# Substitutions in an antibody Fv directed at a cupin protein

The target is a cupin domain-containing protein from Acetobacteraceae.

Target sequence: MAKAPPYLVKLVEPVMIGADVSVRRFILAPGDAIPWHRHSTIDDLCVLLSGALCVQTRGPEGEHLLRPGDTHHTTAGTPHRLSNISGEDCSFLLIQGVGTRDFVKLEVTA

Starting Fv sequence: VH: QVQLQESGPGLVKPSQTLSLTCSFSGFSLNDEYTSLGWIRQPSGKGLEWLAYIDIYDEKDYNPSLKSRLTISKDTSKNQVSLKITSVTAADTAVYFCARSFNGVLDYWGQGTLVTVSS VL: DIQMTQSTSSLSASVGDRVTITCRASQRIDGALAWYQQKPGKAVKLLIYYASRLQSGVPSRFSGSGSGTDYTLTISSLQQEDFATYFCQQYDWYPSTFGQGTKLEIK

Structure prediction before any mutation:
């Protein structure tokens, strides 16, 4: 037997889905990540609740280390990756704004 | 409003291929945690997961049935289809379409009965 | 495959009763456990996910608990509309599997 598909996370939970904004709660287990992707039209606001999270970006390139209470804003079109860098579960809110939600996976270079 | 509606043949003869269609509305396959799947329930028996398909056209099949199953989607029509080849009486069941969100089946259709009769 | 066992296939109760339904996994599932309600002629309804989280729109009299291999669904004060079949699902391991169901009947 094997674990569920690799892009599934320990928890993703709608907290509030409004007309103009959505809020989801995430839990990443140690070593888990939300892979490189971008959103075509929406912004992300990440709010760390517990653990330690790394948000990597491209265009501009960056690496943002978050501790509980820290936030990170990723604008529409910006490639980014979120990874649990702690030895425990990492919990955060992902707040997404107005626009058509999508998830454009960035291809893995062979 | 999220809605799912199964459509199927009602009656299928043994050895034929069973084709099922799920039409859905109120959401689109644009969320990486969302997939559509098929579950069946033989009369008076438990539920059996059959297949899922996601936004990337990645497919998961129940290993015990994988050789007989084909799942596909038509995103432009908001439809997901399942084919089961070489059916027998053991394939008689109510077939459900459901939306999976991070592995949890948060919305189900009402089901469609398929009877395999010799 | 992970077997999900609901040891009670049928349970009789009265309106107002506190009802507990159990579900046991054949190996650890990391809290990836859902509860569903099935009524004749109606779409199946998700009640609980991630063992204890209540789905939106589900009455607060429903609750879930458990960890590891042992999980429970509790209805704190049974209502007439709660007579149905209840089943659990694990979604931690491929393939996802279901309990065989517990039918809750009027006493």
């Amino acid at each position: 037997m094997a674990k569920a598909p690799p892009y599934l996370v320990k928890l993703v939970e709608p907290v509030m889905i409004g007309a103009d904004v959505s809020v989801r709660r995430f839990i990443l287990a140690p070593g888990d990540a939300i892979p490189w992707h971008r959103h075509s039209t929406i912004d992300d606001l990440c709010v760390l609740l517990s653990g330690a999270l790394c948000v990597q970006t491209r265009g501009p390139e960056g690496e943002h280390l978050l501790r509980p209470g820290d936030t990170h804003h990723t604008t529409a079109g910006t490639p980014h990756r979120l990874s649990n860098i702690s030895g425990e579960d990492c919990s955060f809110l992902l707040i997404q704004g107005v626009g058509t939600r999508d998830f454009v996976k960035l291809e893995v270079t062979a | 409003q999220v809605q799912l509606q199964e459509s199927g043949p009602g009656l299928v003869k043994p050895s034929q291929t069973l084709s099922l269609t799920c039409s859905f509305s109120g959401f689109s396959l644009n969320d990486e945690y969302t997939s559509l799947g098929w579950i069946r329930q033989p009369s008076g028996k438990g539920l059996e997961w059959l297949a899922y398909i996601d936004i990337y056209d990645e497919k998961d099949y129940n290993p015990s049935l994988k050789s007989r199953l084909t799942i596909s989607k038509d995103t432009s029509k908001n439809q997901v289809s399942l084919k089961i080849t070489s059916v027998t009486a053991a394939d008689t069941a109510v077939y459900f379409c459901a939306r999976s969100f991070n592995g949890v089946l948060d919305y189900w259709g009402q089901g469609t009965l398929v009877t395999v009769s010799s | 495959d992970i077997q999900m066992t609901q040891s009670t296939s049928s349970l009789s109760a009265s309106v107002g009763d506190r009802v507990t339904i159990t579900c046991r996994a054949s190996q650890r599932i990391d809290g990836a456990l859902a509860w569903y309600q099935q009524k004749p002629g109606k779409a199946v309804k998700l009640l609980i996910y991630y063992a204890s989280r209540l789905q939106s729109g589900v009455p607060s009299r429903f609750s879930g608990s458990g960890s590891g291999t042992d999980y429970t669904l509790t209805i704190s004060s049974l209502q007439q509309e709660d007579f149905a079949t209840y089943f659990c699902q694990q979604y931690d391991w491929y393939p996802s599997t279901f309990g065989q169901g517990t039918k809750l009947e009027i006493k």

The site takes in the target's N-terminal stretch, from M1 to V9, and the strand that follows, K10 to E13. Nearby lie a second strand, R24 to I27, and the loop residues I34, D89, R101, F103 and K105. Binder residues are marked HC for heavy chain or LC for light chain, and residues without a prefix are the target's. Numbering runs sequentially along each chain and follows no antibody scheme.

All structures and binding changes here come from prediction, and none has been measured. Each design is made from, and compared with, the best one so far, which we call the template.

1. The substitution HC D60Y replaces a CDR-H2 aspartate that only grazes P5. The binder's predicted grip on the target is thereby loosened. The variant cannot be placed with confidence, so there are no reliable contacts to explain the loss. The starting design remains the template.

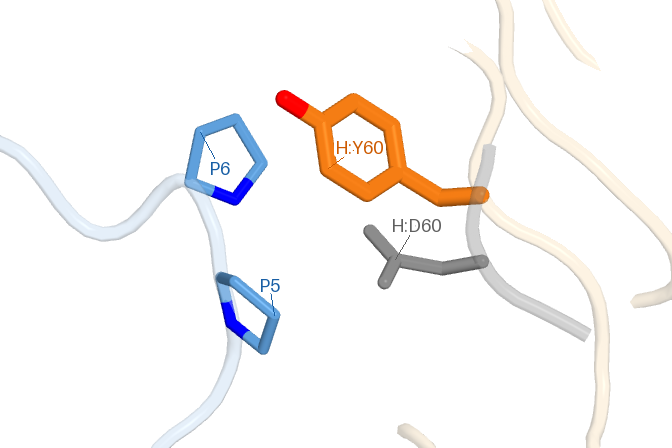
HC D60Y beside target P5 and P6, with the old side chain in gray, the new one in orange and the target's residues in blue. Here and below, any dashes link polar atoms that lie close in one sampled model; the text goes by what most predictions agree on, which may be fewer bonds.

2. LC A32L enlarges a CDR-L1 alanine that has no consistent contact with the target. Its computed effect is to improve binding. The leucine lies against K10, while elsewhere LC W93 picks up M1 and LC D92 stops packing against K3. A lysine has a long aliphatic stem beneath its charge, and leucine probably reaches that surface where alanine falls short. This design becomes the template.

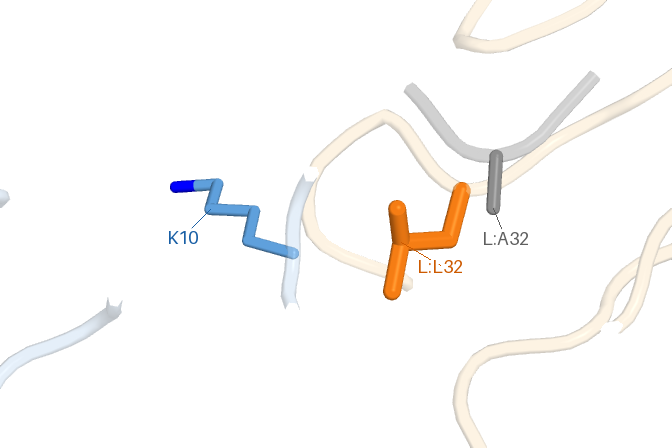
LC A32L beside target K10.

3. HC F101L changes a CDR-H3 phenylalanine that rests against V12 and R24. The variant is expected to be less able to bind. The leucine meets P14 and gives up the original partners, which suggests that a smaller, branched side chain cannot cover the surface that the flat ring does. The template keeps its phenylalanine.

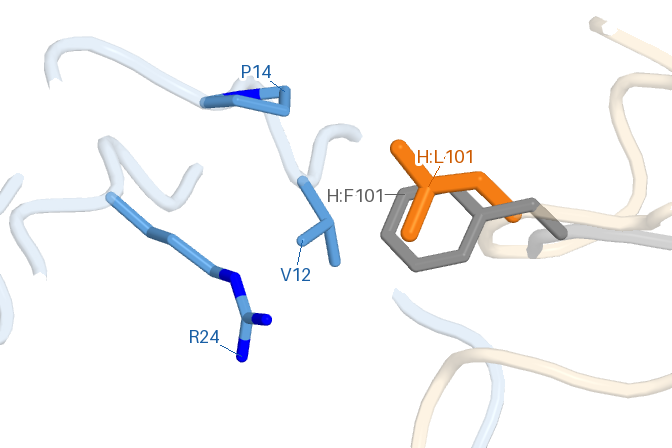
HC F101L with target V12, P14 and R24.

4. HC Y56R replaces a CDR-H2 tyrosine that hydrogen-bonds to the backbone of F103 and packs against F103 and K105. Should the binder carry this arginine, its affinity is predicted to fall sharply. No dependable model of the complex emerges. The likely trouble is that the ring and its hydroxyl are gone and a positive charge would sit beside K105. The substitution is dropped.

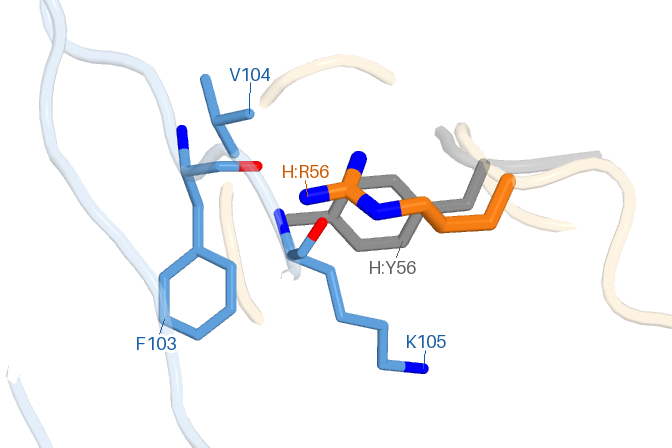
HC Y56R laid onto the earlier design's pose, with target F103, V104 and K105.

5. HC F101P puts proline in place of the ring that lies on V12 and R24. The modelled grip becomes much looser, and the binding geometry is uncertain. As with leucine, the aromatic surface is lost. Proline also removes a backbone NH and restricts the main chain, so it may distort CDR-H3 as well. The template is unchanged.

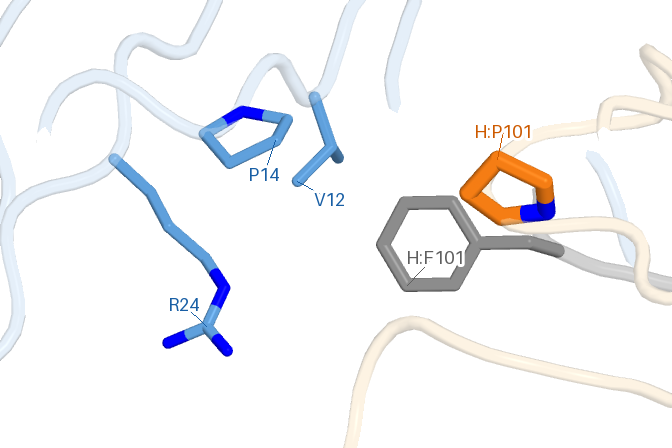
HC F101P with target V12, P14 and R24.

6. HC D60Y is now made on the template carrying LC A32L, where the aspartate again just brushes P5. Here its effect is to improve predicted binding. The tyrosine packs against P5, LC D30 gains a salt bridge to K10, and LC R53 loses its packing against E13. Aromatic rings often sit well on proline, but that alone cannot be the explanation, since the same substitution fares worse in design 1. The benefit appears to depend on the LC L32 background, for reasons the contacts do not show. This design becomes the template.

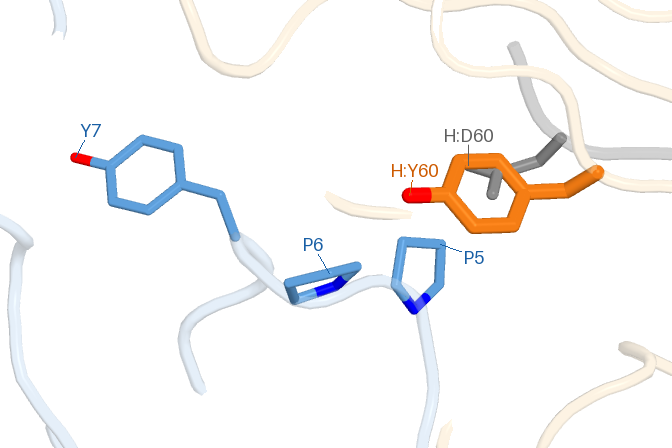
HC D60Y with target P5, P6 and Y7.

7. HC Y33R alters a CDR-H1 tyrosine that sits against V9, V12 and F26. The variant is predicted to be far less able to bind, and its position on the target is unresolved. The tyrosine's partners are all hydrophobic, so arginine would presumably bring a charge onto a surface that cannot make up for the water it sheds. The template keeps HC Y33.

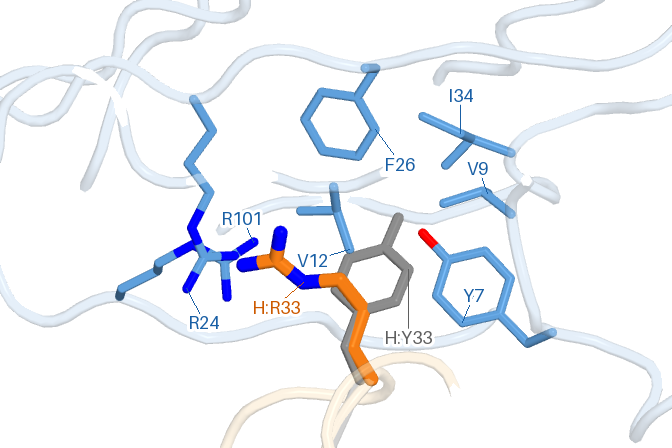
HC Y33R laid onto the earlier design's pose, with target residues including V9, V12, R24, F26 and R101.

8. HC N102F replaces a CDR-H3 asparagine that fits against L8, V9 and V12 and hydrogen-bonds to the backbone of V9. With phenylalanine here, computed affinity falls steeply. There is no trustworthy structure to inspect, but a phenyl ring cannot make a side-chain hydrogen bond like the amide's, and it is probably too bulky so close to the target's main chain. It is not carried forward.

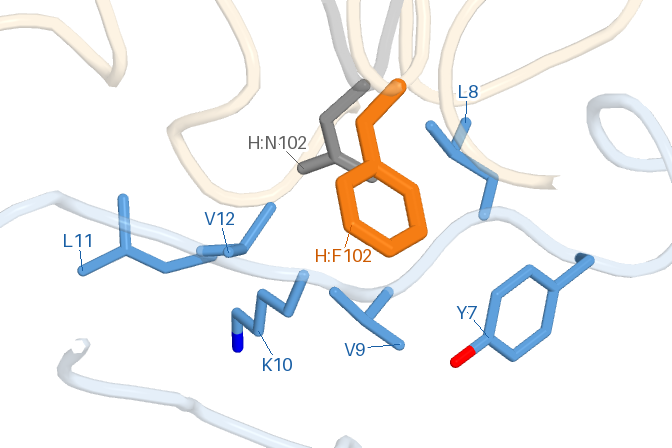
HC N102F laid onto the earlier design's pose, with target Y7 through V12.

9. LC D92M changes a CDR-L3 aspartate that forms a salt bridge with K3 and a backbone-to-backbone hydrogen bond with A4. The predicted grip tightens. Methionine keeps the bond to A4, but the K3 salt bridge goes, as does the one between LC D30 and K10. No new contact accounts for the gain. One possibility is that a neutral side chain costs less to desolvate than a carboxylate. This design becomes the template.

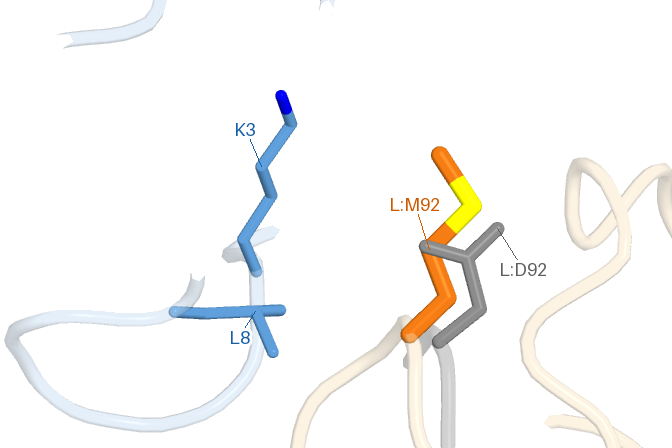
LC D92M with target K3 and L8.

10. HC E32W replaces a CDR-H1 glutamate that pairs with the charge of R101 and leans on F103. The result is to reduce modelled binding. Tryptophan hydrogen-bonds to the backbone of Y7 and packs against Y7, F26, I34 and F103. Its neighbors rearrange: HC Y33 leaves V9 and hydrogen-bonds to R24 and R101, HC Y52 takes over P5 from HC Y60, and HC D31 loses its salt bridge to R24. The added packing apparently does not repay the lost charge pairing and the disturbance around it. The template stands.

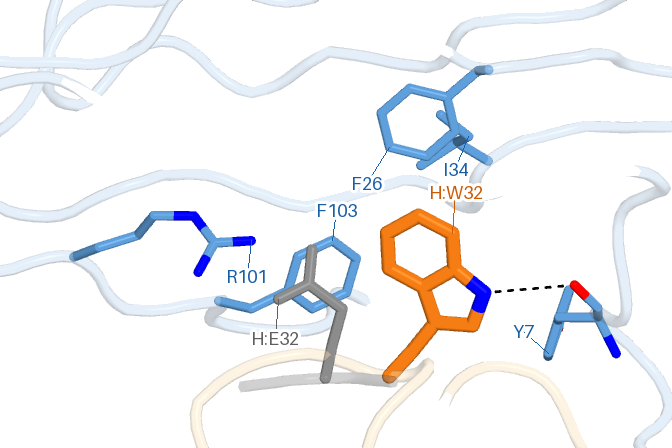
HC E32W with target Y7, F26, I34, R101 and F103.

11. LC Y50I exchanges a CDR-L2 tyrosine that spans K10, L11 and I27. This is expected to leave the binder much less able to bind. Isoleucine only skims K10. HC E32 gains a backbone hydrogen bond to Y7 and a salt bridge to R24, and HC E58 pairs with K105. However, HC Y33 comes off V9, HC Y60 comes off P5, and LC Y49 loses its hydrogen bond to E13. It seems to take the reach of the ring to cover both strands, and the template keeps the tyrosine.

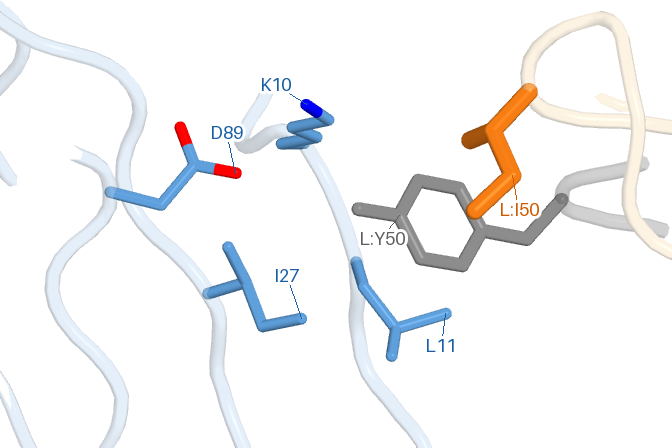
LC Y50I with target K10, L11, I27 and D89.

12. LC Y91F removes the hydroxyl from a CDR-L3 tyrosine that has only glancing contact with A4. Should the binder carry it, predicted affinity will drop a long way. Phenylalanine lightly touches A4 and L8, and the contacts of CDR-L2 shift. LC Y49 loses L11, LC Y50 trades I27 for a hydrogen bond to the V12 backbone, and LC R53 settles against L11 and E13. These changes do not readily explain so large a loss, though the hydroxyl may help organize the binder's own loops. The substitution is left behind.

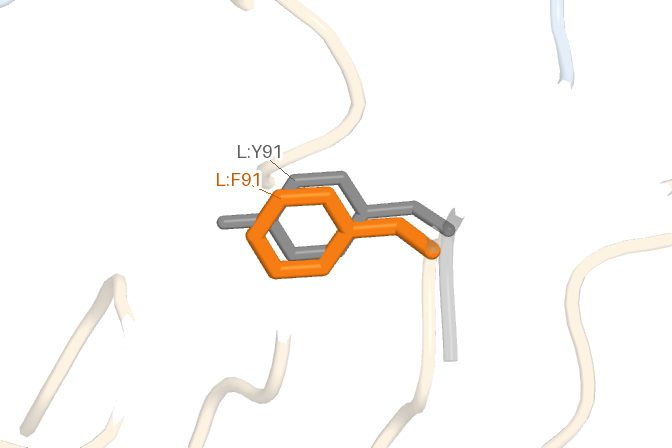
LC Y91F, with no target residue close enough to be drawn.

13. LC R53A truncates a CDR-L2 arginine that makes a salt bridge with E13 while lying near the like charge of R25. The computed grip loosens. Alanine scarcely reaches E13, and LC Y49 loses both its hydrogen bond and its packing there. The salt bridge is probably worth more than any relief from repulsion by R25, and it may hold E13 in place for LC Y49. The arginine stays.

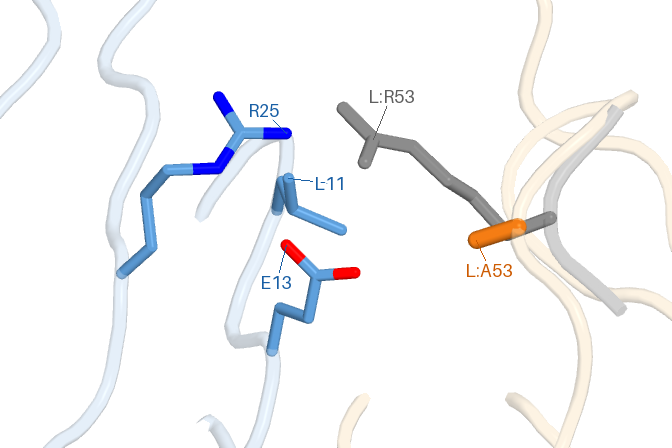
LC R53A with target L11, E13 and R25.

14. HC E32F puts phenylalanine in place of the glutamate that engages R101 and F103. Relative to the template, it reduces predicted binding. The ring packs among V9, F26, I34 and F103, HC D31 gains contact with F103, and HC Y33 loses V9. Both aromatic substitutions at this position thus remove the glutamate's salt bridge and take HC Y33 off V9, and either change could underlie the loss. The template keeps HC E32.

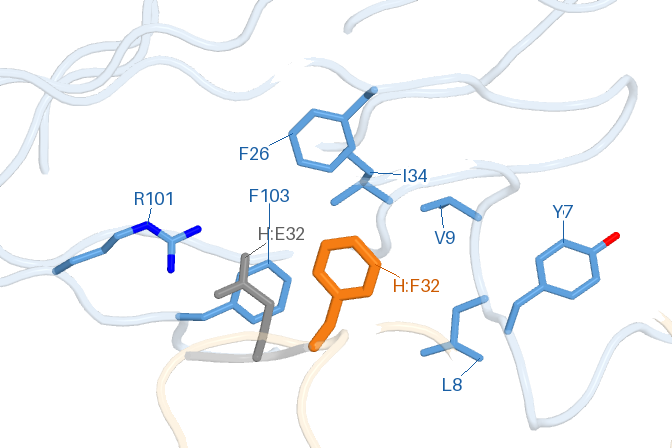
HC E32F with target residues including V9, F26, I34, R101 and F103.

15. HC N102F is made again, on a template that has since gained HC Y60 and LC M92. The asparagine still hydrogen-bonds to the V9 backbone and lies against V9 and V12. The variant is predicted to be far less able to bind and has no reliable placement. The same result in both backgrounds supports the idea that this position needs a compact hydrogen-bonding group. The template is unchanged.

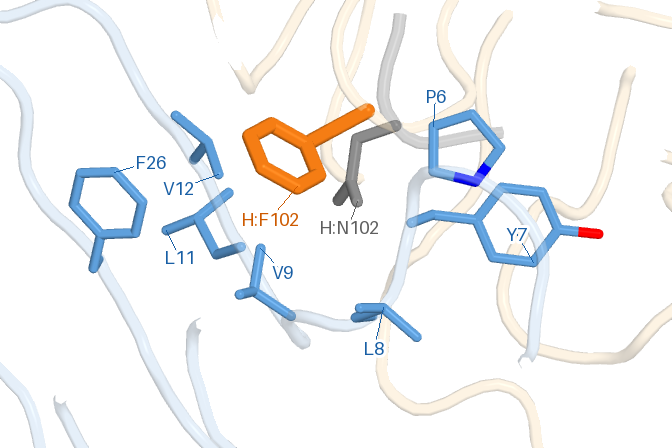
HC N102F with target residues including Y7, L8, V9 and V12.

16. LC Y94F takes the hydroxyl off a CDR-L3 tyrosine that packs against A4 and P5 and shares a main-chain hydrogen bond with A2. With this substitution, expected affinity falls. Phenylalanine makes only marginal contact with A2 and K3, and LC W93 loses its packing against K3. The hydroxyl takes no part in the lost main-chain bond, so its role is probably indirect, perhaps in seating the loop against the target's N-terminus. The tyrosine is retained.

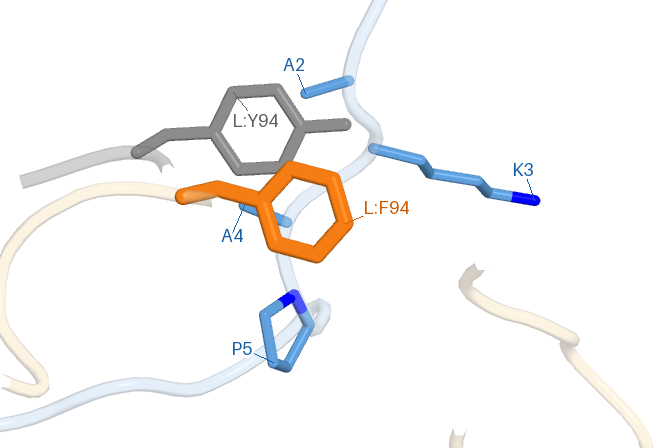
LC Y94F with target A2, K3, A4 and P5.

The best of the series is design 9, which carries LC A32L, HC D60Y and LC D92M. It is predicted to bind far better than the starting Fv, and its interface is modelled with confidence.

Final sequence: VH: QVQLQESGPGLVKPSQTLSLTCSFSGFSLNDEYTSLGWIRQPSGKGLEWLAYIDIYDEKYYNPSLKSRLTISKDTSKNQVSLKITSVTAADTAVYFCARSFNGVLDYWGQGTLVTVSS VL: DIQMTQSTSSLSASVGDRVTITCRASQRIDGLLAWYQQKPGKAVKLLIYYASRLQSGVPSRFSGSGSGTDYTLTISSLQQEDFATYFCQQYMWYPSTFGQGTKLEIK

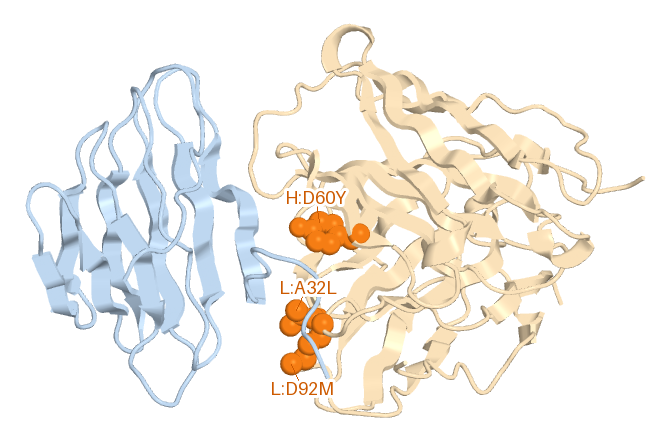
The whole final complex, with the target in pale blue, the binder in pale orange and the side chains that differ from the start as orange spheres.

Against this target, the predictions favor aromatic side chains over the strands: HC Y33 on V12, F26 and the adjoining V9, HC F101 on V12, and LC Y50 across K10, L11 and I27. They also favor hydrogen bonds to the target's backbone, from the compact HC N102 to V9, from HC Y56 to F103, and from the CDR-L3 main chain to A2 and A4. Charge pairing is preferred at HC E32, facing R101, and at LC R53, facing E13. The modelled gains come from positions with little or no side-chain packing in the template, and call for leucine at LC 32, neutral methionine at LC 92 and, with that leucine present, tyrosine at HC 60.

The same predictions argue against replacing the interface rings with arginine, proline or smaller aliphatic residues, and against putting an aromatic ring at HC 32 or HC 102. They also favor keeping the hydroxyls of LC Y91 and LC Y94, even though neither makes an evident hydrogen bond to the target.